The target is a CspA-family cold shock protein from Pseudonocardiaceae.

Target sequence: MDHMATANERVHRGKVLQWNEEDGWGIIESPTIDSPIWTHFSTIDPADPNTSPGGYRRLRVNEAVDVTVERAEQDGYHWRATWVKGAQETAS

Starting nanobody, numbered sequentially along its chain: QVQLQESGGGLVQAGGSLRLSCAVSGITVSDVINYWYRQAPGKQRELVAIIAKSGGTIYADSAKGRFTISRDNTKNTVYLQMDNLKPEDTAVYYCNAVDEEWRYWGQGTQVTVSS

Here is the predicted structure of the unmutated complex.
């Protein structure tokens, strides 16, 4: 179910715990989300500077990210990413 | 209060042009990443175009060469110029923006391209 047109989404700060490049999915954790977030490569923002030049989208383990989520049951996870992008300003 | 309001949709013959506008209030368009998405009946929402804070642009393959995203900072407005429209461009078009705290959506504007 898409909530895109009428509901703004809170952005959460997270960190990539796992990324399976072969299958194009991974897991993000966030201190503001109560369990791990299942993340498919199709939700990675194309403007993310860590994507390949040809638009091949991936995340890297330990990368800091900004992410929006929805409650969903996916492969035993209870949160699914709806959008994710590398958070380039985390080190100050 | 942040608000995104799309306009400029309508019915157009194939080969025609439309310009969509996204009037933004409550935030400055150059401080956010701005997007156009579209959703046709029975299909998943898809990205059309992005304009970054710096002004750099990225287009989906379906839009390259036909659509141009732009921004007017004095009017705080984002545009999508759509040329050489095809029936498969028929969809609801959504303006979207992202800052560090929120991802904002407009209500959408219908574009219908007749053959």
């Amino acid at each position: 179910m898409d909530h895109m047109a009428t509901a703004n989404e809170r952005v959460h700060r997270g960190k990539v715990l796992q990324w399976n490049e072969e299958d194009g999915w991974g897991i993000i954790e966030s201190p503001t989300i109560d369990s791990p977030i299942w993340t498919h490569f199709s939700t990675i923002d194309p403007a993310d500077p860590n994507t390949s030049p040809g638009g091949y989208r991936r995340l890297r383990v330990n990368e800091a990210v900004d992410v929006t989520v929805e409650r969903a049951e996916q492969d035993g996870y209870h949160w699914r990413a709806t959008w994710v992008k590398g958070a380039q300003e985390t080190a100050s | 209060q942040v608000q995104l309001q799309e306009s400029g949709g309508g019915l157009v013959q194939a080969g025609g042009s439309l310009r969509l506008s996204c009037a933004v209030s409550g935030i400055t368009v150059s401080d956010v990443i701005n997007y156009w998405y579209r959703q046709a009946p029975g299909k998943q929402r898809e990205l059309v175009a992005i304009i970054a804070k710096s002004g750099g642009t990225i287009y989906a393959d379906s839009a390259k060469g036909r659509f141009t995203i732009s921004r007017d900072n004095t009017k705080n407005t984002v545009y999508l110029q759509m040329d050489n429209l095809k029936p498969e461009d028929t969809a609801v078009y959504y303006c979207n923006a992202v800052d560090e705290e929120w991802r904002y959506w407009g209500q959408g504007t219908q574009v219908t391209v007749s053959s």

Every structure and every effect on binding here is a computed prediction, not a measurement.

Q: Does swapping the binder's tryptophan 102 to arginine and arginine 103 to serine help or hurt binding?

A: It hurts predicted binding badly, so the starting design remains the current lead. In its CDR3 loop, Trp102 rests against the target's Asn8, Glu9 and Arg10. Arg103 holds target Glu9 through a backbone hydrogen bond and a salt bridge, and also contacts target Thr68 and Trp83. The mutant cannot be placed reliably on the target, and either swap could be responsible.

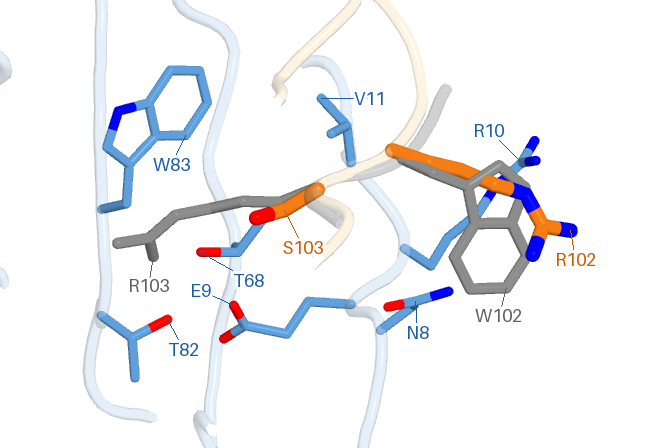
Tryptophan 102 to arginine and arginine 103 to serine, overlaid on the earlier pose near target Glu9 and Trp83, with old side chains gray, new ones orange and target residues blue. In every panel, a dashed line is a polar contact in that particular model; only those that persist from model to model count as bonds in the text.

Q: Is the glutamate 100 to lysine mutant an improvement over the current lead?

A: No, it is predicted to be on par and is not kept. Either side chain only grazes target Val11, which may be why reversing the charge matters so little.

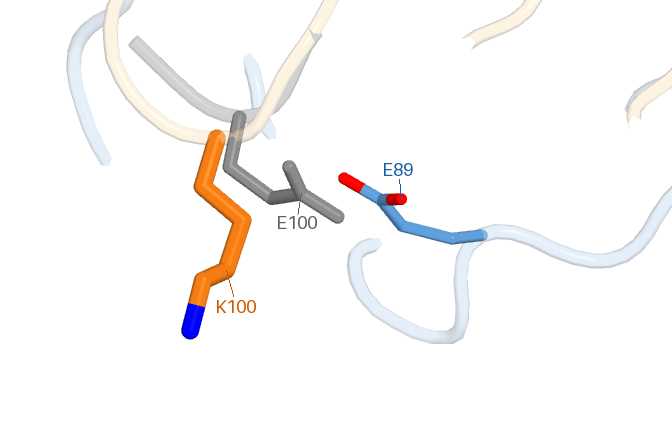
Glutamate 100 to lysine, with target Glu89.

Q: Is the binder improved by swapping isoleucine 58 to lysine?

A: It appears so: predicted binding rises, and this becomes the current lead. In CDR2, Ile58 lies against target Ala47, whereas Lys58 hydrogen bonds to the backbone of target Pro46. Its length and amino tip probably let it reach a carbonyl that isoleucine cannot use.

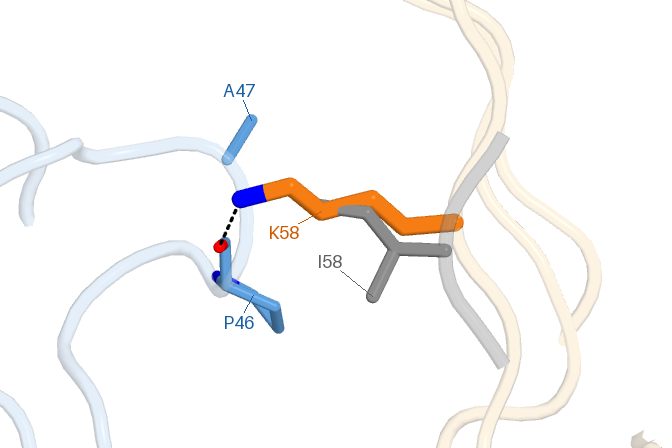
Isoleucine 58 to lysine, beside target Pro46 and Ala47.

Q: Should I prioritize arginine 103 to tryptophan when choosing binders to make?

A: No, expected binding falls sharply. The binder's Arg103 pairs with target Glu9 while leaning on target Thr68 and Trp83. Tryptophan offers bulk without the charge or flexibility, which may explain why no dependable complex emerges.

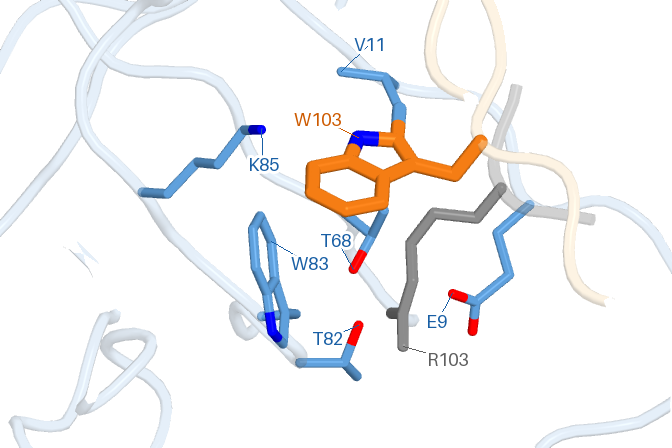
Arginine 103 to tryptophan, among target Glu9, Thr68 and Trp83.

Q: How does a mutant with lysine 58 to tryptophan, aspartate 99 to serine and glutamate 100 to lysine rank against the current lead?

A: Far above it in predicted binding, so all three swaps carry forward. Trp58 trades lysine's hydrogen bond for contact with both Pro46 and Ala47 of the target, and binder Arg103 gains a hydrogen bond to the backbone of target Thr82. Positions 99 and 100 only brush target Val11, before and after. Aromatic rings sit well against proline, making Trp58 a plausible contributor, though this mutant does not isolate it.

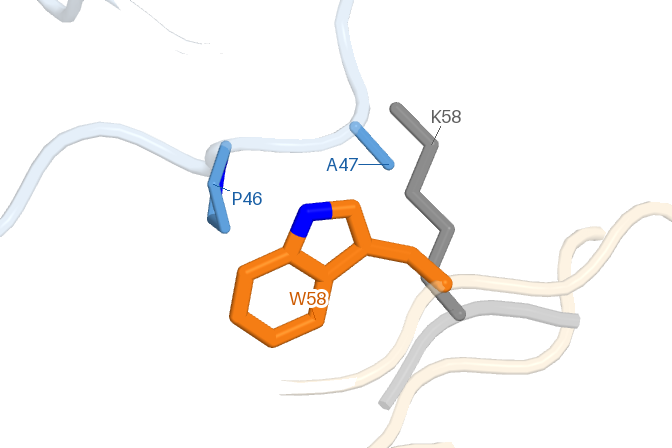
Lysine 58 to tryptophan, beside target Pro46 and Ala47.

Q: Would arginine 103 to serine be a step backward?

A: Yes, modelled binding worsens greatly, with no convincing placement on the target. Serine could in principle keep the backbone bond to target Glu9, but it cannot form the salt bridge and is probably too short to reach target Thr68, Thr82 and Trp83.

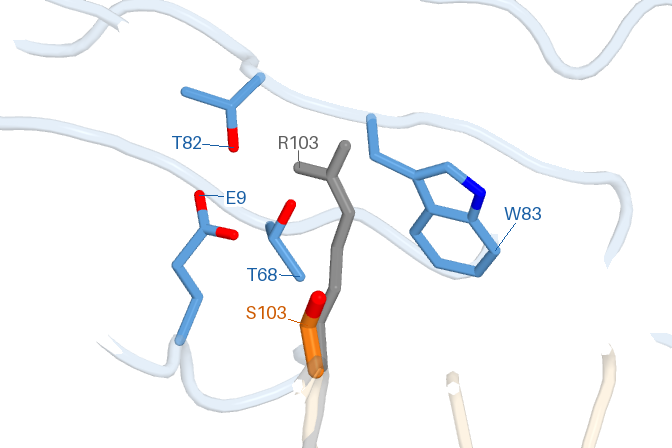
Arginine 103 to serine, overlaid on the earlier pose near target Glu9, Thr82 and Trp83.

Q: Do valine 98 to alanine, arginine 103 to asparagine and tyrosine 104 to phenylalanine together help or hurt?

A: They hurt severely in the prediction. In the current lead, Val98 touches target Trp83 and Tyr104 touches target Asn8; the mutant's contacts are too uncertain to read. Losing Arg103 and its salt bridge could be enough, so little can be said about the other swaps.

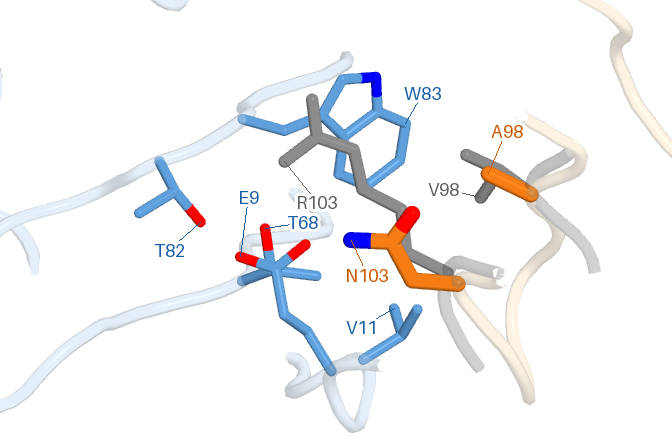
Arginine 103 to asparagine and valine 98 to alanine, overlaid on the earlier pose near target Glu9 and Trp83.

Q: Is tryptophan 102 to leucine an improvement over the current lead?

A: No, it is a large predicted step backward, leaving no trustworthy binding arrangement. Leucine is hydrophobic too, so what matters is probably the broad ring that Trp102 spreads across the target's Asn8, Glu9 and Arg10.

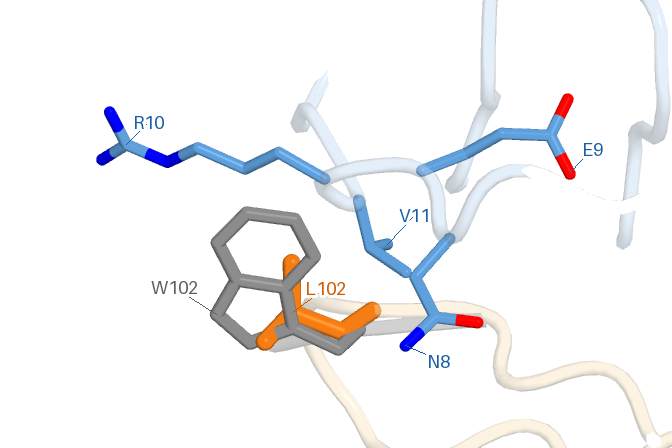
Tryptophan 102 to leucine, overlaid on the earlier pose along target Asn8 through Val11.

Q: Is the binder improved by tyrosine 35 to leucine with tryptophan 102 to threonine?

A: It appears not; computed binding is much worse, and the mutant has no clear placement. In CDR1, Tyr35 hydrogen bonds to target Asp45 and Trp83, which leucine's side chain cannot do. Yet removing the ring at 102 might alone account for the drop.

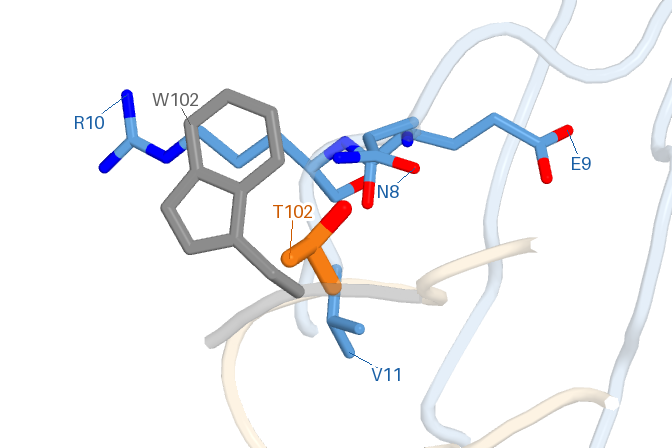
Tryptophan 102 to threonine, overlaid on the earlier pose along target Asn8 through Val11.

Q: Should I prioritize a mutant with threonine 28 to serine, tryptophan 58 to asparagine and lysine 100 to serine?

A: No, predicted binding falls steeply. Position 28 has no stable target contact either way, and position 100 still just grazes target Val11. Asn58 only skims the target's Pro46 and Ala47, which tryptophan covers. That is the likeliest cost, even though binder Ile50 now reaches Ala47.

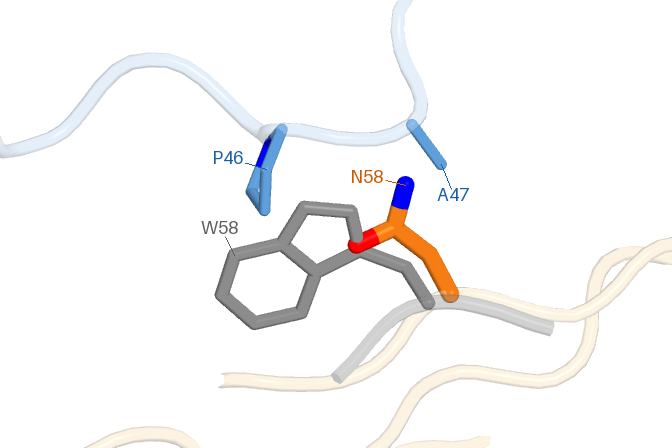
Tryptophan 58 to asparagine, beside target Pro46 and Ala47.

Q: Where does tryptophan 58 to glutamine rank against the current lead?

A: Far below it in modelled binding. Gln58 loses target Pro46 and scarcely meets Ala47. Hydrogen bonds from binder Tyr35 to target Trp83 and from binder Arg103 to target Thr82 also disappear, suggesting that the ring steadies the wider interface.

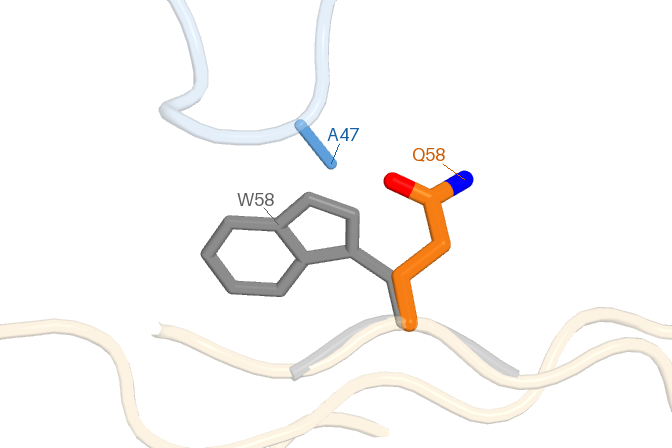
Tryptophan 58 to glutamine near target Ala47, with the old binder overlaid on the new pose.

Q: Would tryptophan 58 to asparagine alone be a step backward?

A: Yes, a large one in the prediction. Asn58 keeps contact with target Ala47 but not Pro46, and binder Arg103 again loses its bond to target Thr82. A small polar amide seems a poor substitute for a ring against this nonpolar patch.

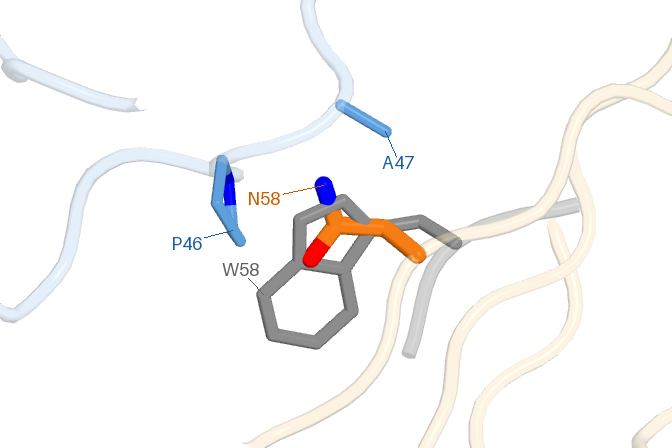
Tryptophan 58 to asparagine, with target Pro46 and Ala47.

Q: Do isoleucine 50 to serine and alanine 52 to glutamate help or hurt?

A: They help predicted binding, and both enter the current lead. Ser50 gives up isoleucine's contact with target Pro46. Ala52 has no lasting partner, but Glu52 forms a salt bridge with target Lys85, while also sitting near the negatively charged target Asp45. The attraction plausibly outweighs the repulsion and lost packing, although neither swap is tested alone.

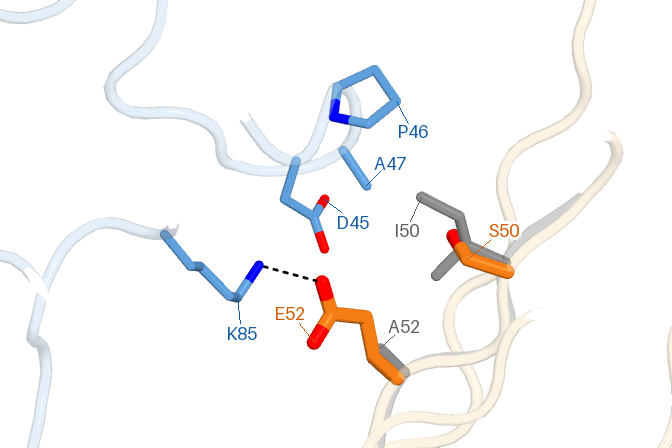
Isoleucine 50 to serine and alanine 52 to glutamate, near target Asp45, Pro46 and Lys85.

Q: Is tryptophan 102 to lysine an improvement over the current lead?

A: No, expected binding is far weaker, and no reliable complex is found. Although target Glu9 is nearby, a flexible, positive side chain apparently cannot replace a flat ring along the target's Asn8 to Arg10 stretch.

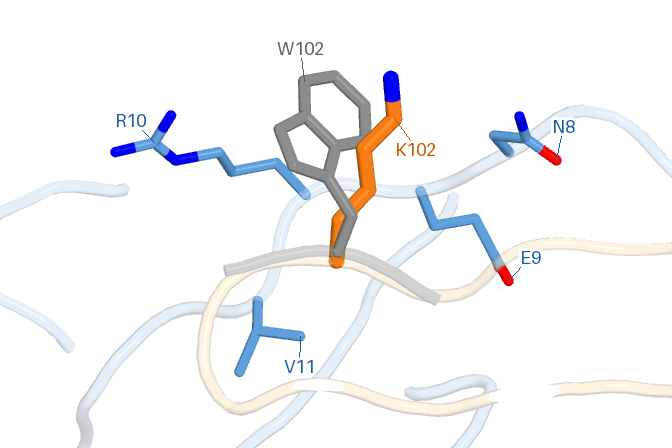
Tryptophan 102 to lysine, overlaid on the earlier pose along target Asn8 through Val11.

Q: Is the binder improved by valine 32 to threonine, isoleucine 33 to leucine and serine 54 to aspartate?

A: It appears not; predicted binding hardly changes, and the current lead stays. Positions 32 and 54 make no consistent target contact before or after, and Leu33 rests on target Lys85 as the similarly sized Ile33 does.

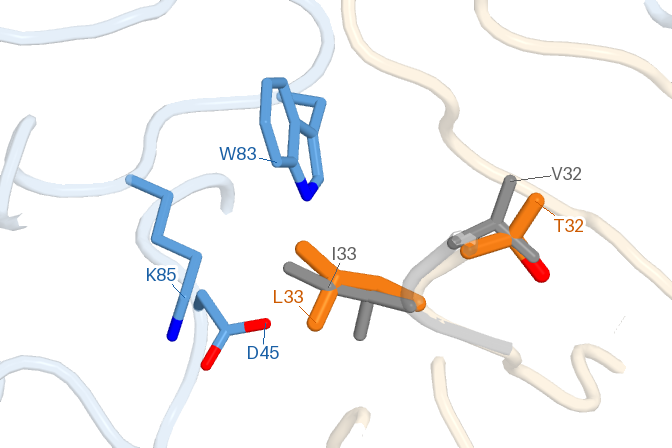
Valine 32 to threonine and isoleucine 33 to leucine, with target Asp45, Trp83 and Lys85.

Q: Should I prioritize threonine 28 to serine combined with isoleucine 33 to leucine and serine 54 to aspartate?

A: There is no particular reason to, as computed binding is about the same. Leu33 preserves the contact with target Lys85, while positions 28 and 54 remain unengaged.

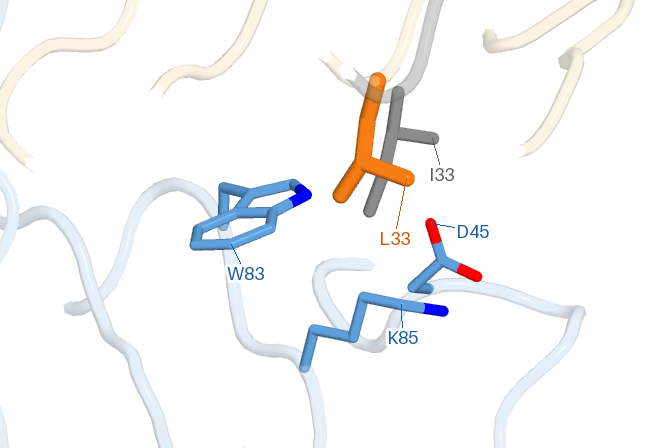
Isoleucine 33 to leucine, with target Asp45, Trp83 and Lys85.

Q: How does a mutant with glutamate 52 to glycine, serine 99 to alanine and tyrosine 104 to aspartate rank?

A: It is predicted far below the current lead, with no well-defined complex. Glycine cannot form the salt bridge to target Lys85, and aspartate replaces the ring that lies on target Asn8. Either loss seems likelier to matter than Ser99, which only brushes target Val11, but the effects cannot be separated.

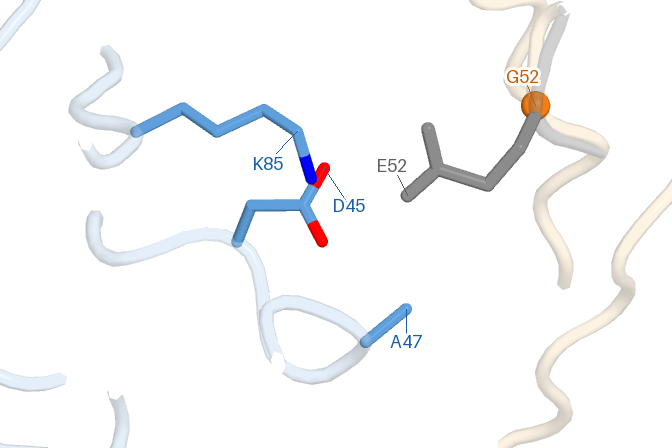
Glutamate 52 to glycine, overlaid on the earlier pose near target Asp45, Ala47 and Lys85.

Q: Would just isoleucine 33 to leucine and serine 54 to aspartate be a step backward?

A: No, the prediction is more like standing still, and neither swap is kept. Target Lys85 again seems to accept either hydrophobic neighbor, and binder Asp54 finds no steady partner.

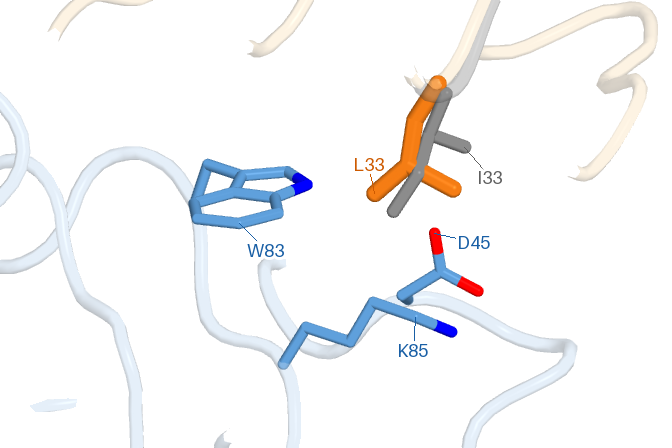
Isoleucine 33 to leucine, near target Asp45, Trp83 and Lys85.

Q: Do tryptophan 58 to isoleucine, serine 99 to valine and tryptophan 102 to lysine help or hurt?

A: They hurt predicted binding greatly, and the mutant cannot be positioned with confidence. It removes the rings facing target Pro46 and target Asn8 through Arg10, whereas Ser99 has little contact to lose. Lysine at 102 is already very costly alone, so the other swaps cannot be judged.

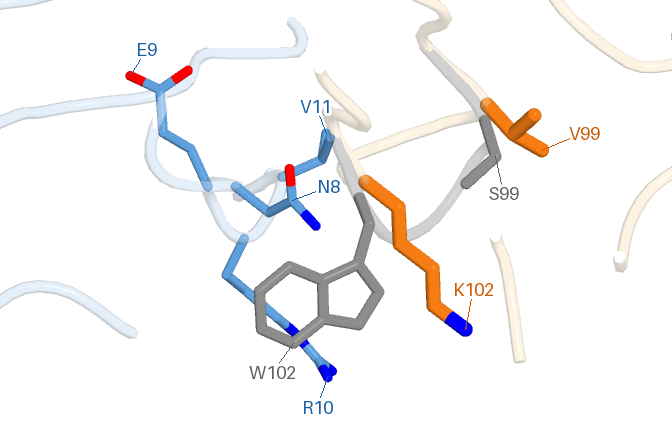
Tryptophan 102 to lysine and serine 99 to valine, overlaid on the earlier pose along target Asn8 through Val11.

Q: Which design is best overall?

A: It is the one carrying isoleucine 50 to serine, alanine 52 to glutamate, isoleucine 58 to tryptophan, aspartate 99 to serine and glutamate 100 to lysine. It is predicted to bind far better than the start, with a confidently modelled interface.

Its sequence: QVQLQESGGGLVQAGGSLRLSCAVSGITVSDVINYWYRQAPGKQRELVASIEKSGGTWYADSAKGRFTISRDNTKNTVYLQMDNLKPEDTAVYYCNAVSKEWRYWGQGTQVTVSS

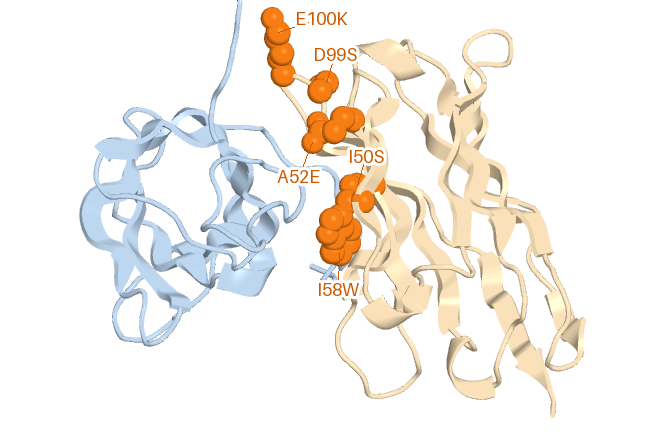
The whole final complex, target pale blue and binder pale orange, with side chains that differ from the start as orange spheres.

Q: What does this target want from a binder?

A: The predictions favor a CDR3 whose backbone pairs with target Glu9 and Val11, with tryptophan at 102 to cover target Asn8 through Arg10, and arginine at 103 to form a salt bridge with Glu9 and lie against target Trp83. In CDR2 they favor tryptophan at 58 against target Pro46, and glutamate at 52 facing target Lys85, tested together with serine at 50.

The binder's Tyr35, Val98 and Tyr104 make contacts that seem worth preserving, though none is swapped alone. Position 33 accepts isoleucine or leucine, and the swaps tried at 28, 32, 54 and 100 show no clear benefit of their own. Above all, the predictions argue against polar amides at 58 and against replacing Trp102 or Arg103.